# A minibinder for a Jannaschia response regulator

The target was a response regulator from an uncultured Jannaschia sp., possibly a single domain of that protein.

Target sequence: MVSLRPLEGKRVLLAEDETLVALFLARFLGKQGAEVLTIASLEQGRKLDVDTFDHAVLDVCLDDGEVYPLARRLEQAGVPIVFHTGYGDTLRELRTFADAVILTKPAHGAAILAAIQSQAVDVLDVAEAGSS

Starting binder sequence: SREEITRKVIKQAFRVRHGRAYLKYMIEGAGDSEERIQDAMLAAAILERDTRELQRLLRALARA

Computed backbone of the complex, before any changes:
Amino acid sequence: MVSLRPLEGKRVLLAEDETLVALFLARFLGKQGAEVLTIASLEQGRKLDVDTFDHAVLDVCLDDGEVYPLARRLEQAGVPIVFHTGYGDTLRELRTFADAVILTKPAHGAAILAAIQSQAVDVLDVAEAGSS
Amino acid sequence: SREEITRKVIKQAFRVRHGRAYLKYMIEGAGDSEERIQDAMLAAAILERDTRELQRLLRALARA
């Protein structure tokens, strides 16, 4: 059975400085049930409490620098990361984020959703349901 | 410098390419057709702006 709103109740950070990409992804993820907070710069992310997000979708290059400091804060908070990156970005640093999924622009919304869903499976929730 | 402007041209060209793909995704998408059309119209305006910036950068490159 395909869920109509598979991201219902999830809060997603979208870091993207390409306005059209941000518009599409925020609309798409919102239709999946997500509460999406969009930022276009690291400065906009500086005051965020990253612990409040369930997932992050990050471009590598933002208006004021590369996303890696923000990505490390998210990683330390246990927030799963999907990198949605442009051509020519260095994969070596991206691969140091052990649990991150890397997608190349222009990823369709379905690919972004699939990456998020691959990170959202909670084996403990399945075990709890079976034990009640 | 000429090399810096060239890098900006290439980066902007990819931004235009991305914008075309996402406009297509919006047009092809499921859901309310009026909302999809409104989103596509906004996306088309953004794509026009990005294309104008590419042209500006190309003119700057020609002068470099």

All structures and all changes in binding described here came from computation, and none was checked by experiment.

## The first helix and the surface around target F24

The first variant, R15->K + Y25->M, scored below the starting design. Both positions lay on the binder's first helix. At position 15, lysine rested against the target's E18 just as arginine had. At position 25, methionine still lay against target F24 and H108, but it lacked the hydroxyl with which tyrosine had hydrogen bonded to the backbone of P106. Nearby, the binder's Y22 stopped packing against target A107. The visible losses centred on position 25, although the paired substitutions could not be judged separately.

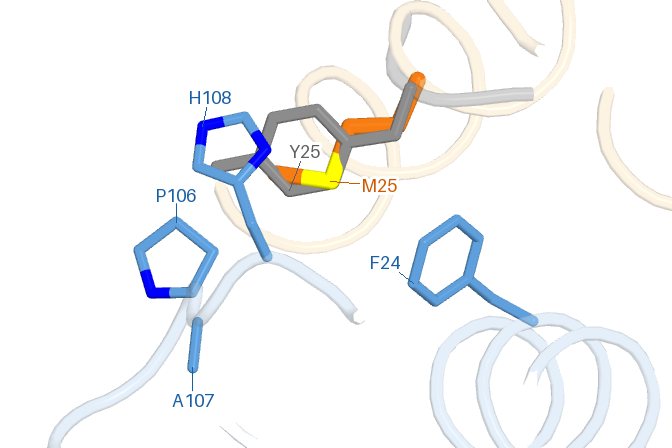
Y25->M beside target F24, P106, A107 and H108, with the old side chain in gray, the new one in orange and the target's residues in blue. Dashes in these pictures mark polar contacts in a single prediction; the text follows the consensus of the predictions, so the two can differ.

With M26->W, one position along, predicted affinity decreased. Methionine had fitted against target L23 and F24. Tryptophan kept both and also reached R27, while the binder's Y22 lost touch with target L20. A flexible methionine can adapt to the space between helices, and the rigid indole probably disturbed its neighbours by more than its extra reach was worth.

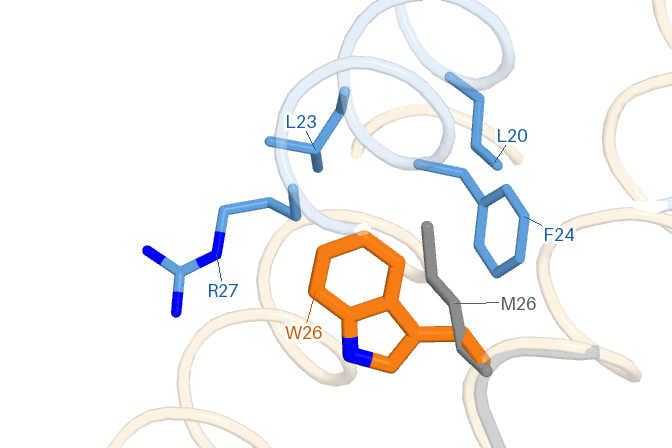
M26->W with target L20, L23, F24 and R27.

Computed binding also went down for R17->I + Y22->M. The binder's R17 had only grazed target K105 and P106, and isoleucine made no lasting contact. Y22, in contrast, had nestled among target L20, V21, F24, P106 and A107, with hydrogen bonds to H84 and the backbone of A107. Methionine kept most of that hydrophobic company but lost the hydrogen bonds and the packing against A107. Removing the ring from such an enclosed site seemed the likelier cause, though neither substitution was tested alone.

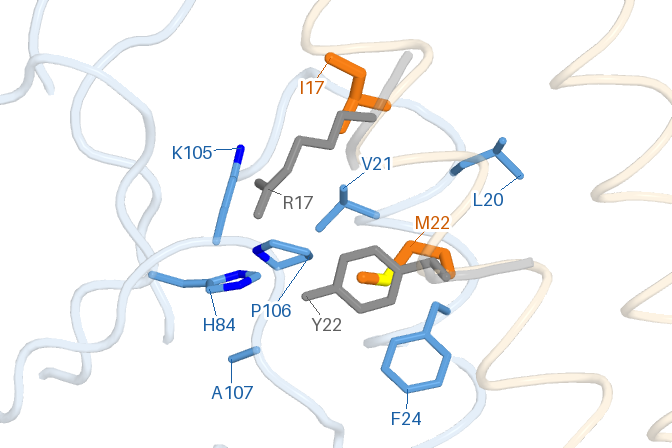
R17->I + Y22->M with target L20, V21, F24, H84, K105, P106 and A107.

## Target L23 and R27, and the P106 loop

L42->K, on the binder's second helix, left predicted affinity essentially unchanged. Leucine had leaned on target L23. Lysine gave up that contact and put a positive charge near target R27, and the binder's H18 stopped packing against P106. These changes looked unfavourable, and the contacts did not explain why they were tolerated. The starting design remained the parent sequence.

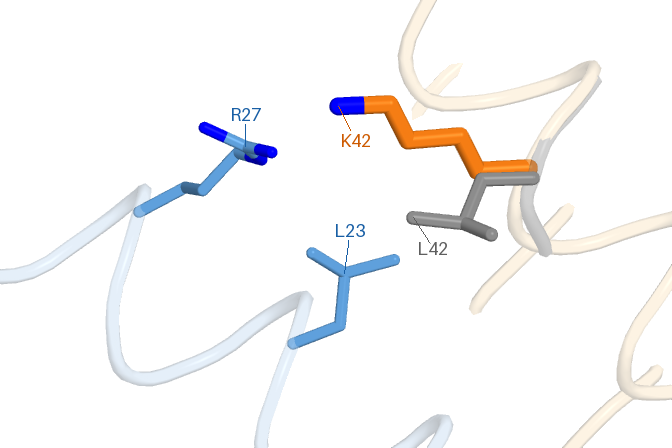
L42->K with target L23 and R27.

For A21->F + D39->V, the modelled interface improved. On the first helix, alanine 21 had reached only target P106, whereas phenylalanine spread across P106, A107 and H108. On the second, valine 39 stayed against target R27 but gave up the aspartate's salt bridge. The binder's Y22 also lost its contact with L20, and Y25 its hydrogen bond to the P106 backbone. A broad ring covering the loop was a plausible source of the gain, but the credit belonged to the pair. Both substitutions entered the parent sequence.

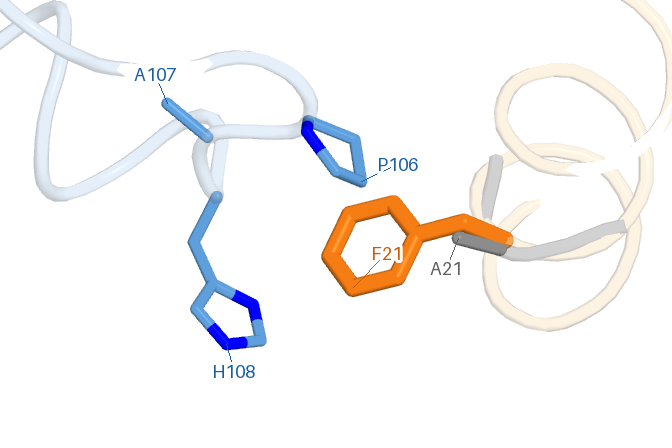
A21->F with target P106, A107 and H108.

## Binder position 25 and target H108

Y25->E was expected to enhance affinity over this new parent sequence. The tyrosine had by then been left touching only target F24. Glutamate kept that contact, lay against H108 and hydrogen bonded to it. Elsewhere, the binder's Y22 came to pack against target H84, and target K31 gained a hydrogen bond from the backbone of binder G29 and a salt bridge with binder E35. The spread of these changes suggested that replacing the bulky ring let the whole binder settle more comfortably. E25 was carried forward.

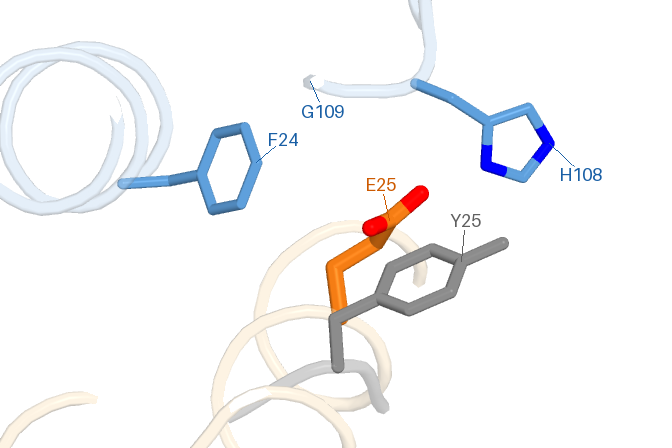
Y25->E with target F24, H108 and G109.

E25->I scored about level with the parent sequence. Isoleucine touched target F24 but neither packed against H108 nor bonded to it. The contacts of binder Y22 with H84, M26 with L20 and the G29 backbone with K31 also disappeared. Evidently the hydrogen bond to H108 was dispensable in the model, perhaps because a hydrophobic side chain against F24 made up for it. Glutamate stayed.

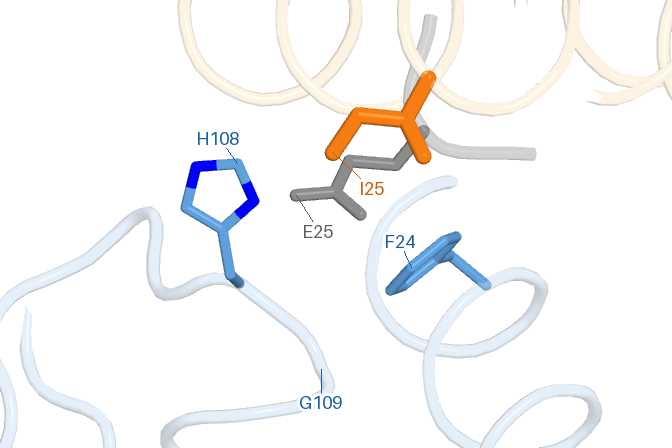
E25->I with target F24, H108 and G109.

Predicted affinity decreased with E25->N. Asparagine still touched target F24 and hydrogen bonded to H108, but it no longer packed against the histidine, and the bond from the binder's G29 backbone to K31 was lost. Keeping the hydrogen bond was therefore not enough. One reading was that this short polar side chain offered neither the reach of glutamate nor the hydrophobic surface of isoleucine.

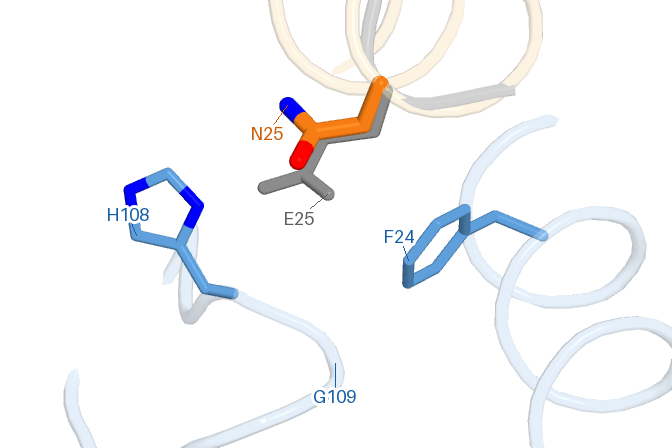
E25->N with target F24, H108 and G109.

## The target helix from L20 to K31

Computed binding went up with R36->D. This arginine on the binder's second helix had made no stable contact with the target, while aspartate formed salt bridges with target R27 and K31. Reversing the charge beside this basic patch probably turned an unfavourable neighbour into a partner.

The surroundings adjusted too. The binder's E25 gained a hydrogen bond to the backbone of target G109, E35 came against R27, and V39 reached L23. In exchange, target K31 lost its links to binder G29 and E35, and M26 moved off target L20. D36 joined the parent sequence.

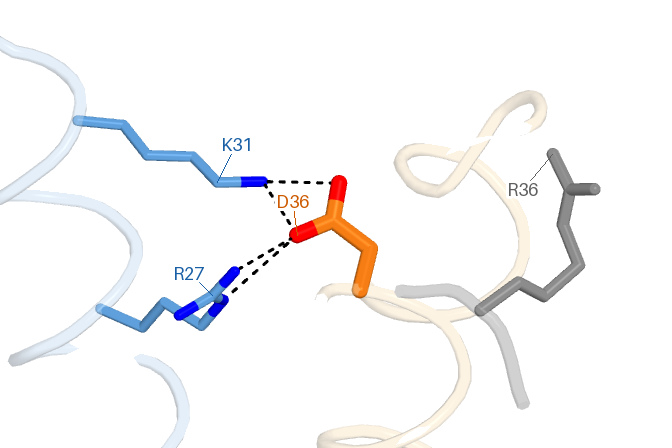
R36->D with target R27 and K31.

The modelled interface deteriorated with M26->Y. Methionine had spanned target L23 and F24, but tyrosine touched only F24, and the packing around it was reshuffled. The binder's own L23 and A43 moved against target F24, and Y22 met target L25. Meanwhile binder E25 left F24, L42 left target L23, and A43 left L20. As with tryptophan, an aromatic ring at position 26 appeared to push the surrounding residues out of their arrangement.

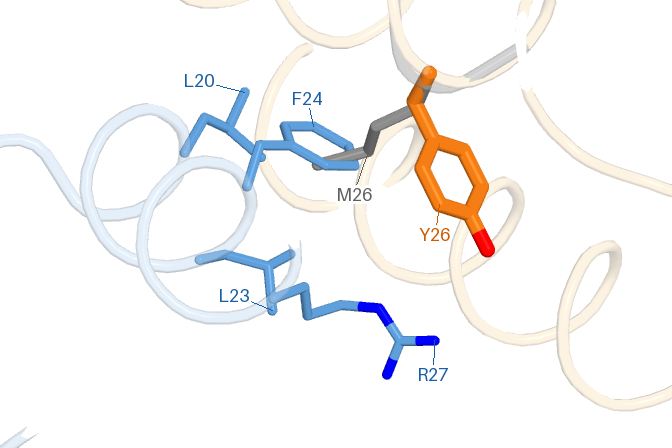
M26->Y with target L20, L23, F24 and R27.

R17->L + I46->M made little difference to predicted affinity and was not retained. Leucine 17 lost the arginine's glancing contact with target K105 and P106. On the second helix, methionine 46 kept isoleucine's contacts with target T19 and L20 and extended to L23, with no net benefit for the pair. Tolerance of leucine at position 17 lent some support to the idea that Y22->M had caused the earlier decline.

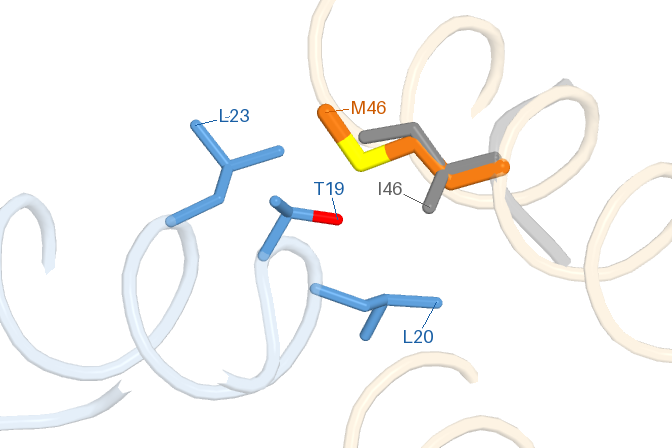
I46->M with target T19, L20 and L23.

## The pocket by target H84 and P106

Computed binding held steady for Y22->F, and the parent sequence kept its tyrosine. Phenylalanine preserved the packing against target V21, F24, H84, P106 and A107, losing only the hydrogen bonds to H84 and the A107 backbone. This isolated the hydroxyl and suggested that the ring did most of the work. A buried hydroxyl must give up its bonds to water, so its bonds to the target may add little overall.

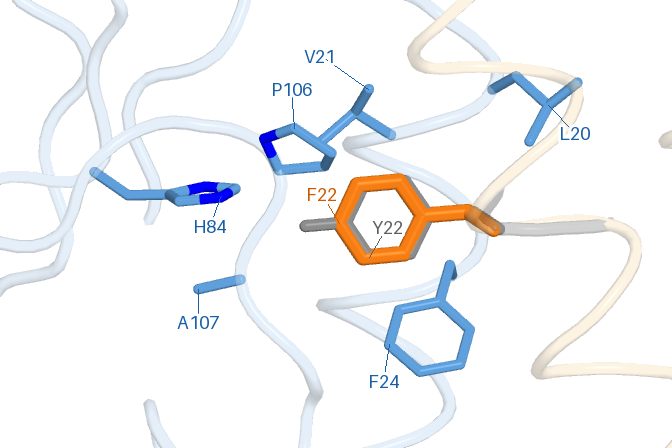
Y22->F with target L20, V21, F24, H84, P106 and A107.

H18->E + Y22->K scored far below the parent sequence. The binder's H18 had hydrogen bonded to target E18 and packed against E18, K105 and P106, while Y22 had filled the adjoining pocket. The variant could not be placed on the target with confidence, so its contacts were unknown. In the old arrangement, glutamate would have faced the target's own E18 and lysine would have carried a charge into a largely hydrophobic site. Either could have been damaging.

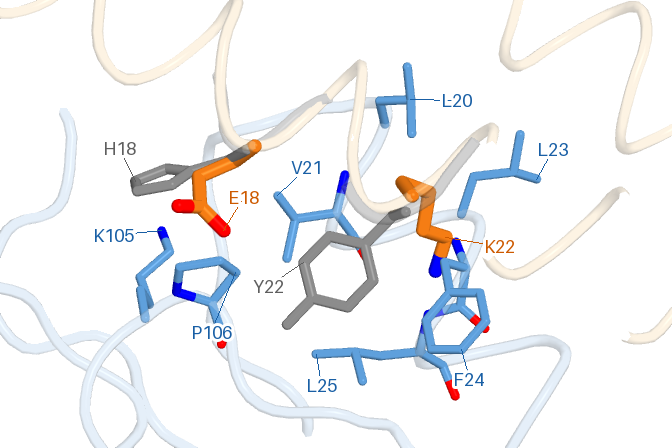
H18->E + Y22->K, laid onto the earlier design's pose, with target L20, V21, L23, F24, L25, K105 and P106.

## Around target R27, Y87 and L20

With V39->A, the modelled interface was about as good as before. Valine had touched target L23 and R27. Alanine kept only R27, and the binder's E35 stopped packing against that arginine. The extra bulk of valine apparently contributed little, though it remained in the parent sequence.

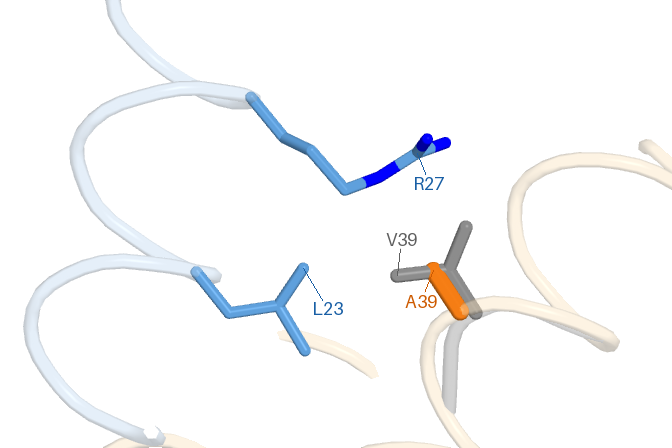
V39->A with target L23 and R27.

F14->E + L47->F likewise brought no clear change in predicted affinity, and neither substitution was kept. On the first helix, phenylalanine 14 had rested on target Y87, and glutamate found no steady partner. On the second, position 47 only brushed target L20, whether it held leucine or phenylalanine. Both sites seemed peripheral, although opposing effects could have cancelled.

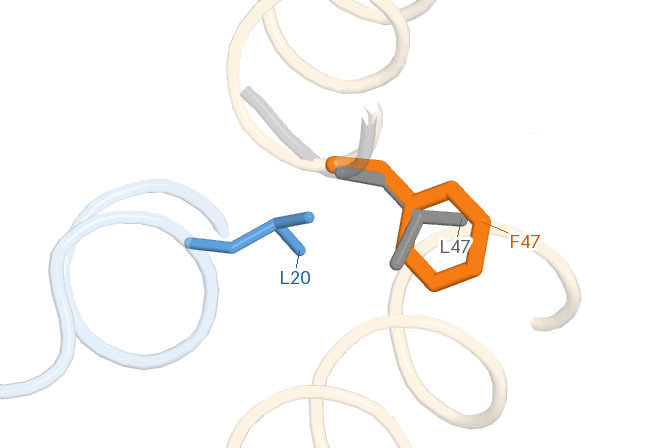
L47->F with target L20.

V39->E was expected to reduce affinity. Glutamate lay against target L23 and R27, as valine had, but formed no salt bridge with the arginine. The similar contacts left the decline unexplained. Possibly an unpaired charge was costly beside hydrophobic L23, especially with the binder's E35 and D36 already supplying negative charge nearby.

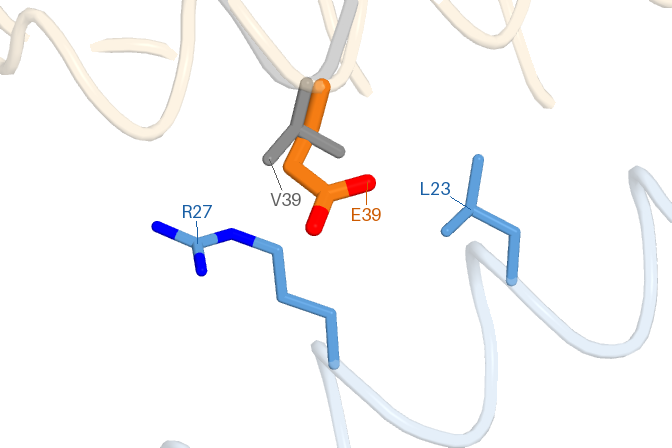
V39->E with target L23 and R27.

## Along the binder's first helix

Predicted affinity decreased sharply for G19->Y + E25->A. Glycine 19 had scarcely met target L20. Tyrosine pressed against target E18, L20 and V21 and hydrogen bonded to the backbones of T19 and L20. Alanine 25 kept F24 but lost the packing against H108 and the hydrogen bonds to H108 and the G109 backbone. The new contacts may have reflected crowding where glycine had allowed a close approach, but that could not be separated from the cost of shortening position 25.

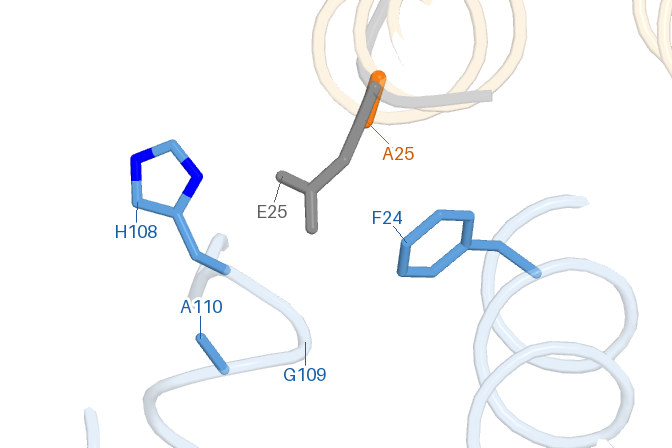
E25->A with target F24, H108, G109 and A110.

On its own, F14->E left computed binding about where it was. The contact with target Y87 again vanished and nothing replaced it. With no second substitution to mask an effect, the result indicated that this aromatic contact added little in the model. The parent sequence kept F14.

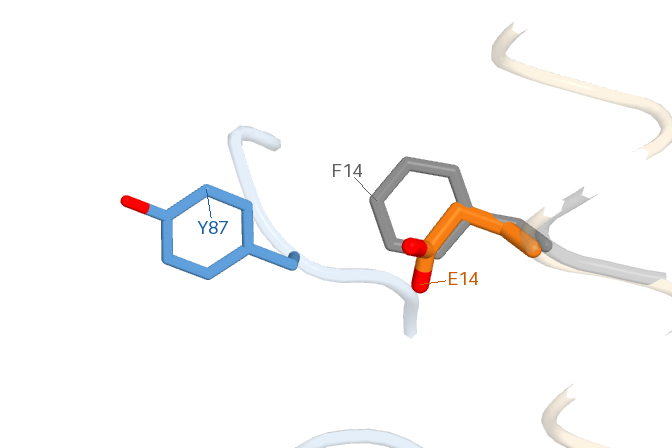
F14->E with target Y87.

For E25->D + V39->F, computed binding went down. Aspartate had the same charge as glutamate but was one methylene shorter, and it touched only target F24, losing H108 and G109. Phenylalanine 39 added target F24 to the contacts with L23 and R27, while the binder's M26 lost L23 and Y22 stopped packing against H84. Too little reach at position 25 would have matched the asparagine result, and the ring at 39 may have crowded M26. The pair did not reveal which mattered more.

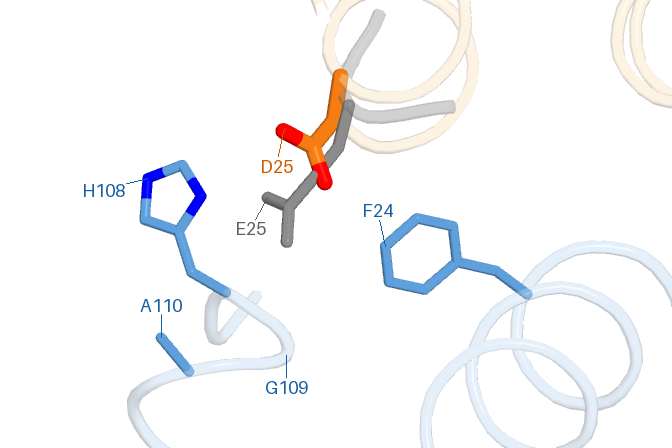
E25->D with target F24, H108, G109 and A110.

## The complex and the target's preferences

The best design carried A21->F + Y25->E + R36->D + D39->V. It scored far above the starting design, and its interface was predicted with confidence.

Final binder sequence: SREEITRKVIKQAFRVRHGRFYLKEMIEGAGDSEEDIQVAMLAAAILERDTRELQRLLRALARA

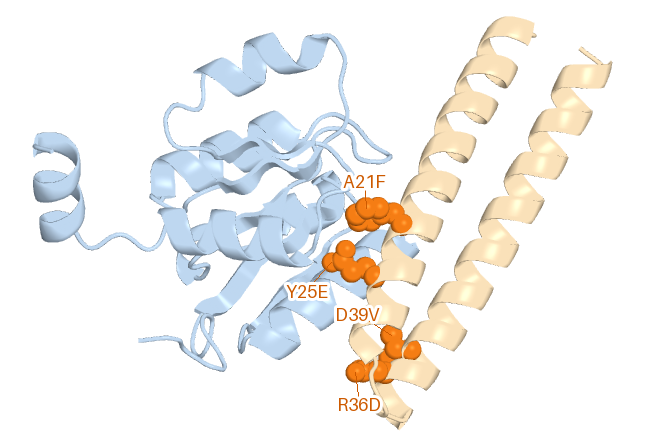
The whole final complex, with the target in pale blue, the binder in pale orange and the side chains that differ from the start as orange spheres.

On the binder's first helix, the predictions favored an aromatic ring at position 22, in the pocket formed by target V21, F24, H84, P106 and A107, with the hydroxyl optional. They favored flexible methionine at 26 against target L23 and F24. At 25, glutamate reached H108 and, in the final design, the G109 backbone, though isoleucine did about as well when compared. The best design also had F21 across the P106 to H108 loop, H18 against target E18 and glycine at 19, but these positions were only ever changed alongside another.

On the second helix, the predictions favored aspartate at 36, facing target R27 and K31, and a small nonpolar residue at 39. Binder L42, A43 and I46 covered the target's T19, L20 and L23, although 42 accepted lysine. Positions 14, 17 and 47 also appeared permissive.

The predictions argued against aromatic rings at 26, short polar side chains at 25 and glutamate at 39. The paired variants with the largest predicted losses added a warning against charging 18 and 22 together, or enlarging 19 while trimming 25. Overall, the model favored a well-fitted hydrophobic centre around target F24, with acidic binder residues placed to meet the basic patch beside it.